Target, phosphoribosyl-AMP cyclohydrolase: MTTDPIEPKCREQGSEFLPKFDSNGLLSAVVTHAETAEVLMVAFMDREALDATIASGEAHFHSRSRGRLWKKGESSGHVLKVAEIGVDCDQDALVLRCHPQGPTCHTGAASCFYRRLEDGSLHRV

Starting antibody Fv, with each chain numbered sequentially: VH: EVQLVQSGAEVKKPGSSVKVSCKASGGNSRIGVLSWVRQAPGQGLEWMGVIVLLMDTTNYAQKFQGRVTITADESTSTAYMELSSLRSEDTAVYYCARLFDEGWYFDSWGQGTLVTVSS VL: NFMLTQPHSVSESPGKTVTISCTRSSGSITSSDVQWYQQRPGSAPTTVIYEDSNRPSGVPDRFSGSIDSSSNSASLTISGLKTEDEADYYCQSDEDKTGIIVFGGGTKLTVL

In silico complex, binder last:
Amino acid sequence: MTTDPIEPKCREQGSEFLPKFDSNGLLSAVVTHAETAEVLMVAFMDREALDATIASGEAHFHSRSRGRLWKKGESSGHVLKVAEIGVDCDQDALVLRCHPQGPTCHTGAASCFYRRLEDGSLHRV
Amino acid sequence: EVQLVQSGAEVKKPGSSVKVSCKASGGNSRIGVLSWVRQAPGQGLEWMGVIVLLMDTTNYAQKFQGRVTITADESTSTAYMELSSLRSEDTAVYYCARLFDEGWYFDSWGQGTLVTVSS
Amino acid sequence: NFMLTQPHSVSESPGKTVTISCTRSSGSITSSDVQWYQQRPGSAPTTVIYEDSNRPSGVPDRFSGSIDSSSNSASLTISGLKTEDEADYYCQSDEDKTGIIVFGGGTKLTVL
């Protein structure tokens, strides 16, 4: 169920950027490596994080667990420089094509997707 | 590698205030998200509060609410903690500690500042 | 708020293994991450475990962290004890979303 008054055709067929936030005020953002297309991480944005990302060209997110805006790499320096923002068909998810300025994962890995589910267990890739 | 360098030891009288500084230098020298933590002689670590510069917000432990003020100046990469209405039980080493981007864990600690409150 | 309870002291011989517990008084230990800090006398704390089980660069792999949901606790395990491991150890967690940080009372590790 949606509380958004904008008709689906306006988002799907028009040229206007009309991001659709869920009932918690969030949309999904997938971060990919701009050169390899590797998925680096998945996070969430509210309006504030999206606007800060666009204004600065560096990825900002909303931490659901901390309840606040955060900038990827603010302390570490490992920022994600945004090269392109892709928008899905109904504008409720984004792909951020980024040039990472260091490891994306806080574990030191290049990508947060460093494990694969196999036969009910996680295995490092 | 970032280093957090704190101001020197202070001796204060009861009822006065102290302001301790914490400067980030080297590496990525942003303050970002920074807490103050104190340790009385022979005691454990006690969290005092945090400043989140991106949000321009502070949050203080209830014990210190009304007596502590945490500020920061990114132009000098320096954070400050001011504790007012000092008492003898405020004698402690005061640490600044920087939090990682998206976590509530400390990735760098200052060397500590001894504040002694005595008449 | 919740409390984190640690034993006041533990001791063990060089080369042996010690485990330091950190029990959360209310709410689940799994609702927030747990960190561990080492503090040698006269020095600032240093991080030895972050986010339950991760080691910062330079921390030996004989340091490990774990979570036990059934006892609502975290543990720091140090194997192959060395005399330089003699220090105070603190666990730390947070009240999610509020930014309130909670330290355990600390554990003095003696290596005999």

Every structure and outcome here is computed, from an assessment of the modelled interface, and none is measured.

## VH D101Y

What is the net effect on binding when the starting design, our reference, takes the change VH D101Y?

Prediction: A net loss. In CDR-H3, VH D101 hydrogen-bonds to the backbone of the target loop G73–S76, with a further bond to S76. With tyrosine, the antibody cannot be placed reliably on the target. A compact carboxylate suits a cluster of backbone NH groups, and a bulky ring probably cannot stand in for it.

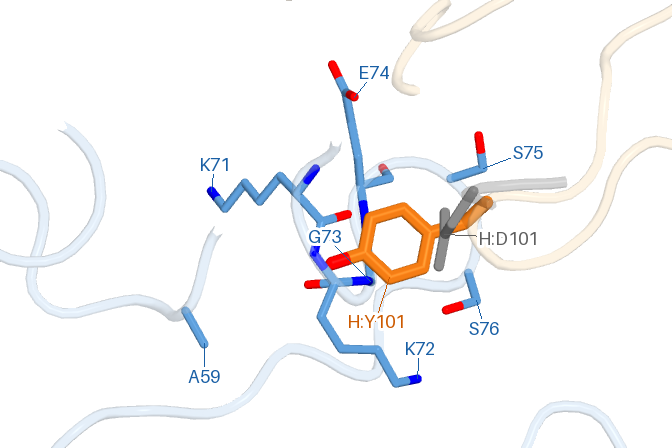
VH D101Y laid onto the reference pose beside target K71–S76, with the old side chain gray, the new one orange and the target blue. Here and below, any dashes link polar atoms that lie close in one sampled model; the text counts only contacts that most of the models share.

## VH G32A and D101E

Is the variant with VH G32A and D101E an improvement or a regression?

Prediction: A regression, with no dependable model of the complex. Glutamate keeps the charge of VH D101 but may reach too far to bond with the same loop. Alanine adds a methyl group in CDR-H1, where VH G32 only grazes target E74. Either change could be responsible.

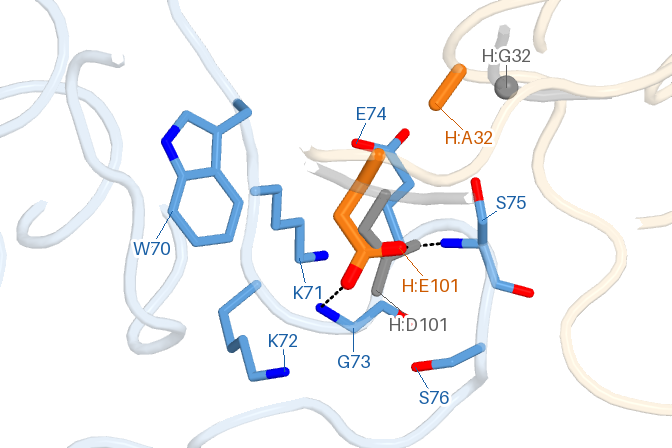
VH G32A and D101E beside target W70–S76.

## VH G32P

Would VH G32P help or hurt the interaction?

Prediction: It hurts, and the binding mode becomes uncertain. The glycine's faint contact with target E74 hardly explains this. Glycine permits backbone angles that proline forbids, so the cost may lie in the shape of CDR-H1.

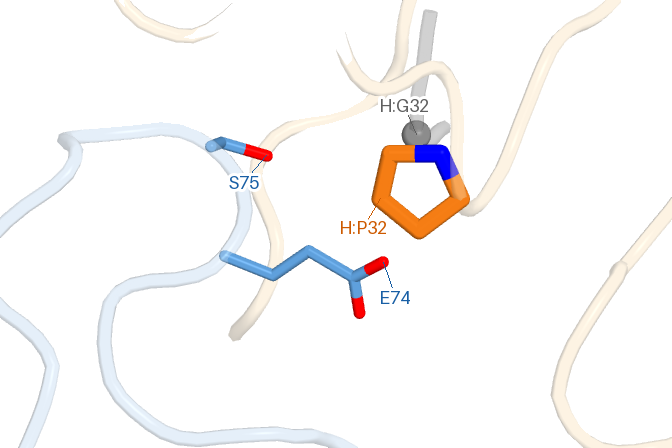
VH G32P beside target E74 and S75.

## VH L54G

What is the likely effect of VH L54G?

Prediction: Likely a loss in binding. VH L54, in CDR-H2, rests against the target's strand residues H60, L69, W70 and K71. Glycine has no side chain to cover this partly hydrophobic patch, which may be why the variant finds no convincing fit.

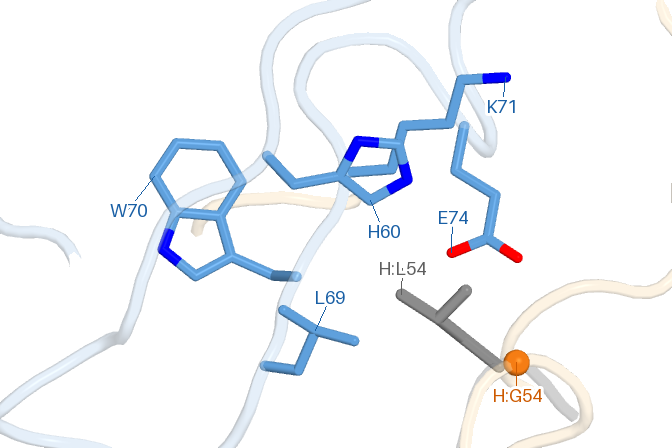
VH L54G laid onto the reference pose, near target H60, L69, W70 and K71.

## VL D96K and G99D

True or false: with VL D96K and G99D, the antibody no longer binds as well as the reference.

Prediction: False; it is expected to bind far better, and this variant becomes the reference. In CDR-L3, VL G99 has no lasting contact, whereas aspartate forms salt bridges with target R66 and R68. VL K96 keeps its predecessor's contact with target S65 and also lies against R66, despite their like charges.

Nearby, VL K97 gains a hydrogen bond to the backbone of target R64, while VH L54 loses target H60 and VH D101 gives up some contact with target G73 and S75. An acid facing arginines is an attractive explanation, but the changes arrive together and neither can claim the gain alone.

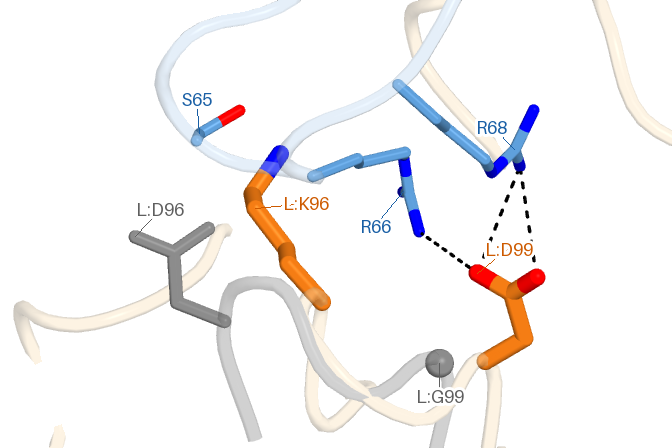
VL D96K and G99D beside target S65, R66 and R68.

## VL K96W

Would you expect VL K96W to destabilise the complex?

Prediction: Yes, severely. VL K96 lies along target S65 and R66, and with tryptophan no trustworthy arrangement emerges. Removing a positive charge beside arginine might seem helpful, but a rigid indole probably fits poorly where a flexible lysine can bend.

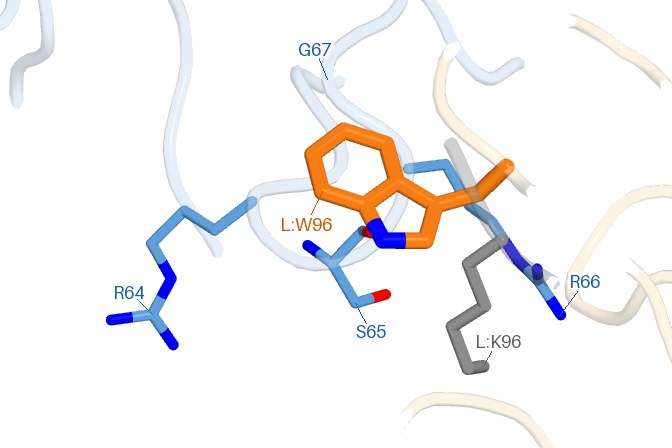
VL K96W beside target R64–G67.

## VH G32S and E102V

What is the net effect on binding of VH G32S with E102V?

Prediction: A large net loss, leaving the antibody's placement unresolved. In the reference, VH E102 leans on target W70, and VH G32 brushes target E74 and S75. Valine removes reach and negative charge near a basic surface, while serine may crowd CDR-H1. Their costs cannot be separated here.

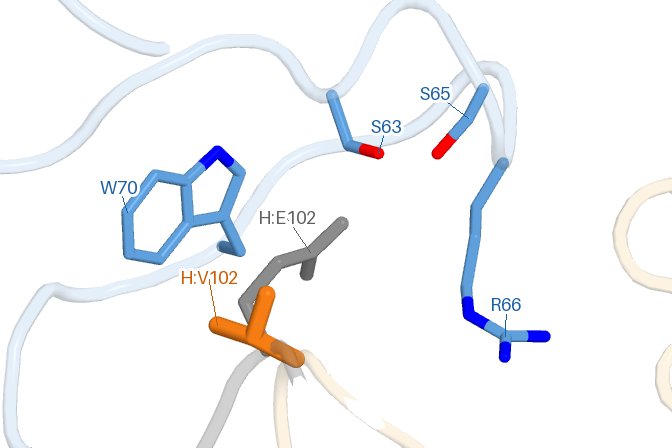
VH E102V near target S63, S65, R66 and W70.

## VL Y50F and D99S

Are VL Y50F and D99S together an improvement or a regression?

Prediction: Neither; the variant performs on par, and the reference stays. At framework position VL 50, phenylalanine keeps a marginal contact with target H106 and drops the one with T107. Serine at VL 99 gives up the salt bridges to target R66 and R68, while VH E102 gains a backbone hydrogen bond to R66.

Those bridges therefore look dispensable in this setting, which cautions against crediting the earlier gain to VL G99D alone.

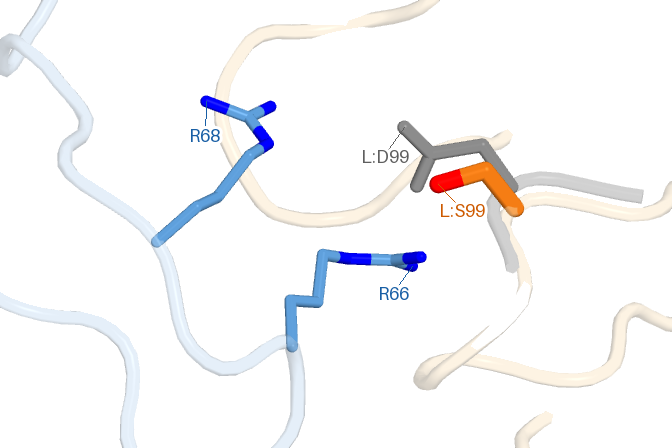
VL D99S beside target R66 and R68.

## VH V52Q

Would VH V52Q help or hurt the interaction?

Prediction: Neither, really, so it is not kept. VH V52, in CDR-H2, only skims target R68 and E74. Glutamine hydrogen-bonds to R68, and VH L54 picks up contacts with target H60 and E74. The price of ordering a flexible polar side chain and stripping away its water may cancel these additions.

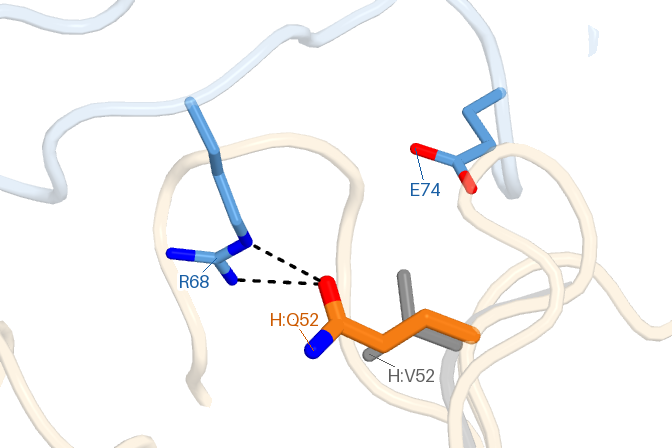
VH V52Q beside target R68 and E74.

## VH N28S and VL Y50S

What is the likely effect of pairing VH N28S with VL Y50S?

Prediction: Likely no real change, and the reference stands. Like asparagine, serine at VH 28 hydrogen-bonds to the backbone of target S75 and S76 and sits against S76. Serine at VL 50 loses only the tyrosine's glancing contacts with target H106 and T107, suggesting that the ring contributes little.

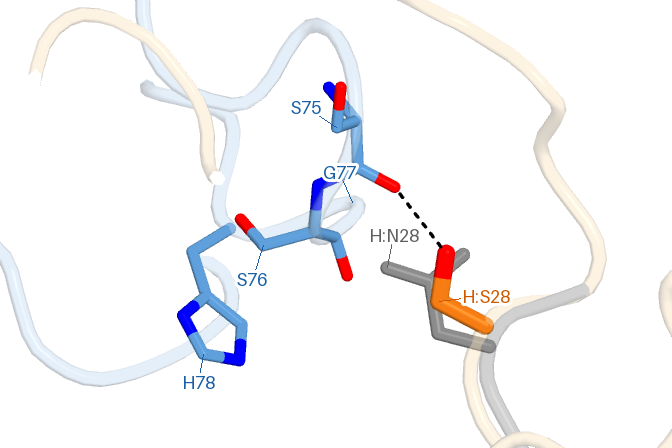
VH N28S beside target S75–H78.

## VH R30N and I31Y

True or false: with VH R30N and I31Y, the antibody no longer binds as well as the reference.

Prediction: True; modelled binding is much weaker. VH R30 touches target S75 and sits near the like charge of K71, whereas asparagine touches E74. At VH 31, a slight contact with target S75 becomes a backbone hydrogen bond.

Although some packing is gained elsewhere, VH V33 loses its contact with target E74 and its backbone hydrogen bond to S75. The pair may shift CDR-H1 out of a favorable position.

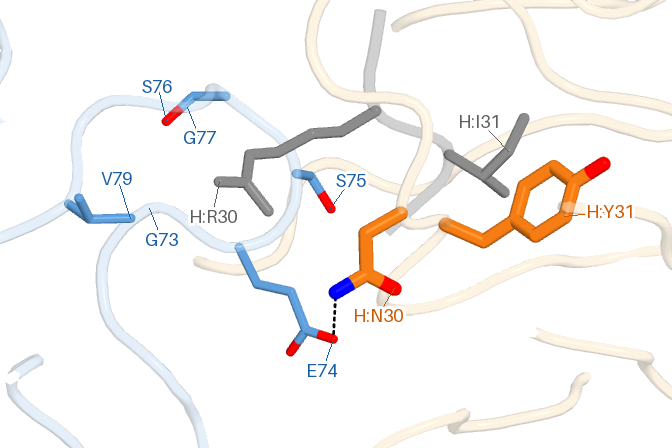
VH R30N and I31Y beside target G73–G77 and V79.

## VH V52I and G103P

Would you expect VH V52I with G103P to destabilise the complex?

Prediction: No, the complex is likely stabilised, and both changes enter the reference. Isoleucine at VH 52 stays at the fringe of target R68 and E74, as valine does. VH G103 has no persistent partner, but proline settles against target H106. VH L54 also reaches target E74, and VH D101 regains its bond to the backbone of target G73.

Proline may stiffen CDR-H3 in a useful shape, though a contribution from isoleucine cannot be excluded.

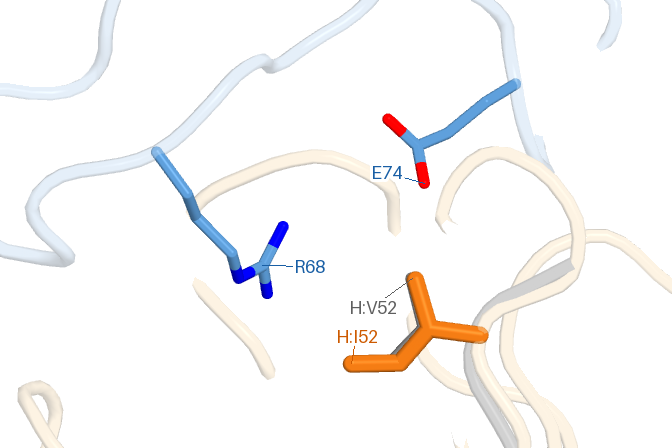
VH V52I beside target R68 and E74.

## VH G32L and L54F

What is the net effect on binding of VH G32L with L54F?

Prediction: A large net loss, with no credible bound structure. VH L54 already fits against target L69, W70, K71 and E74, and VH G32 lies at the edge of E74 and S75. Both changes add bulk, and either may overfill its space.

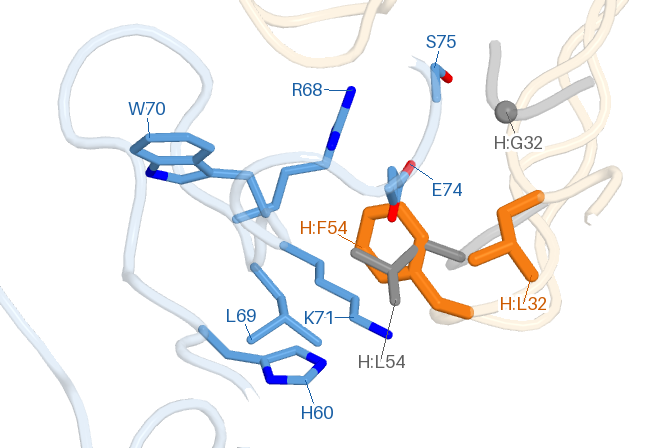
VH G32L and L54F near target H60, R68–K71, E74 and S75.

## VH V33I

Is VH V33I an improvement or a regression over the reference?

Prediction: An improvement, and it is carried forward. Both residues press against target E74 and make a backbone hydrogen bond to S75, while VH R98 loses its packing against S75. The contacts do not explain the gain. The extra carbon may fill space more snugly or support CDR-H1.

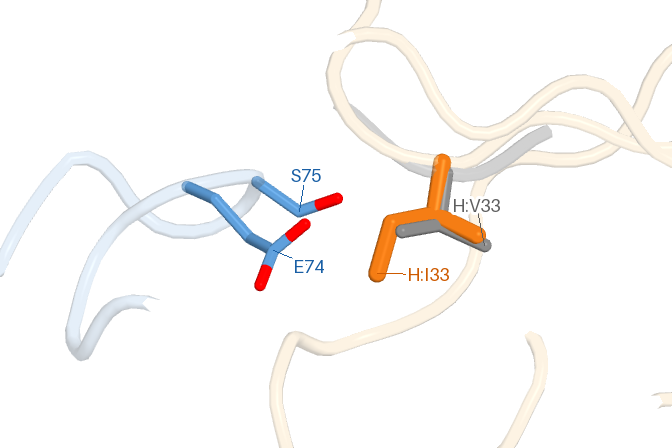
VH V33I beside target E74 and S75.

## VH R30N and I33V

Would VH R30N with I33V help or hurt the interaction?

Prediction: It hurts greatly. VH 30 trades contact with target G77 for a hydrogen bond to the backbone of E74. VH 33 loses its hold on target E74 and S75, keeping only a trace of contact with S75. VH N28 also loses its bond to the backbone of target S76, and VH L54 parts from E74, despite new packing elsewhere.

Undoing the isoleucine probably accounts for part of the loss. VH R30N is also suspect, since both variants containing it loosen the contacts of VH 33.

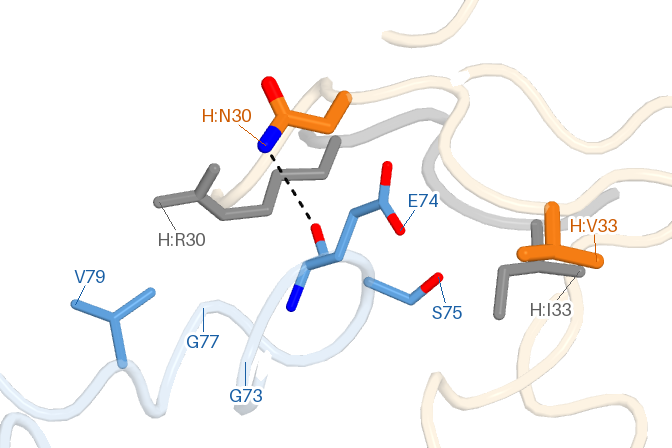
VH R30N and I33V near target G73, E74, S75, G77 and V79.

## What the predictions favor

The best design carries VH V33I, V52I and G103P with VL D96K and G99D. Its interface is modelled with confidence, and it is predicted to bind far better than the start.

Its sequence: VH: EVQLVQSGAEVKKPGSSVKVSCKASGGNSRIGILSWVRQAPGQGLEWMGVIILLMDTTNYAQKFQGRVTITADESTSTAYMELSSLRSEDTAVYYCARLFDEPWYFDSWGQGTLVTVSS VL: NFMLTQPHSVSESPGKTVTISCTRSSGSITSSDVQWYQQRPGSAPTTVIYEDSNRPSGVPDRFSGSIDSSSNSASLTISGLKTEDEADYYCQSDEKKTDIIVFGGGTKLTVL

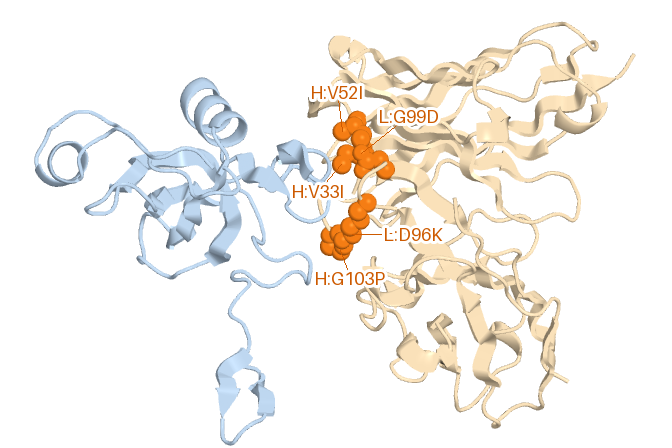
The whole final complex, with the target pale blue, the antibody pale orange and side chains that differ from the start as orange spheres.

At the target's G73–S76 loop, the predictions favor closely fitted hydrogen bonding: aspartate at VH 101, supported by the backbones of VH 33 and VH 99 and by a small polar residue, asparagine or serine, at VH 28. Isoleucine is preferred to valine at VH 33. Against the target's L69–K71 strand they favor leucine at VH 54, and beside target H106, proline at VH 103, tested only together with VH I52.

Around target R64–R68, they favor VL K96 paired with D99. VH E102 and VL D94 also form salt bridges with target R66 in the best design, so acidic partners appear to suit this patch, although VL D99 itself seems replaceable. VL 50 and VH 52 tolerate some variety.

The predictions argue against replacing VH D101, stripping the side chain from VH 54 or putting tryptophan at VL 96. They also favor keeping VH G32, since every variant that replaces it fares worse, though only proline is tested alone. Keeping VH R30 and E102 and avoiding VH L54F look prudent on the weaker evidence of paired changes. Throughout, an added contact is no guarantee of better predicted binding, especially when neighboring residues lose theirs.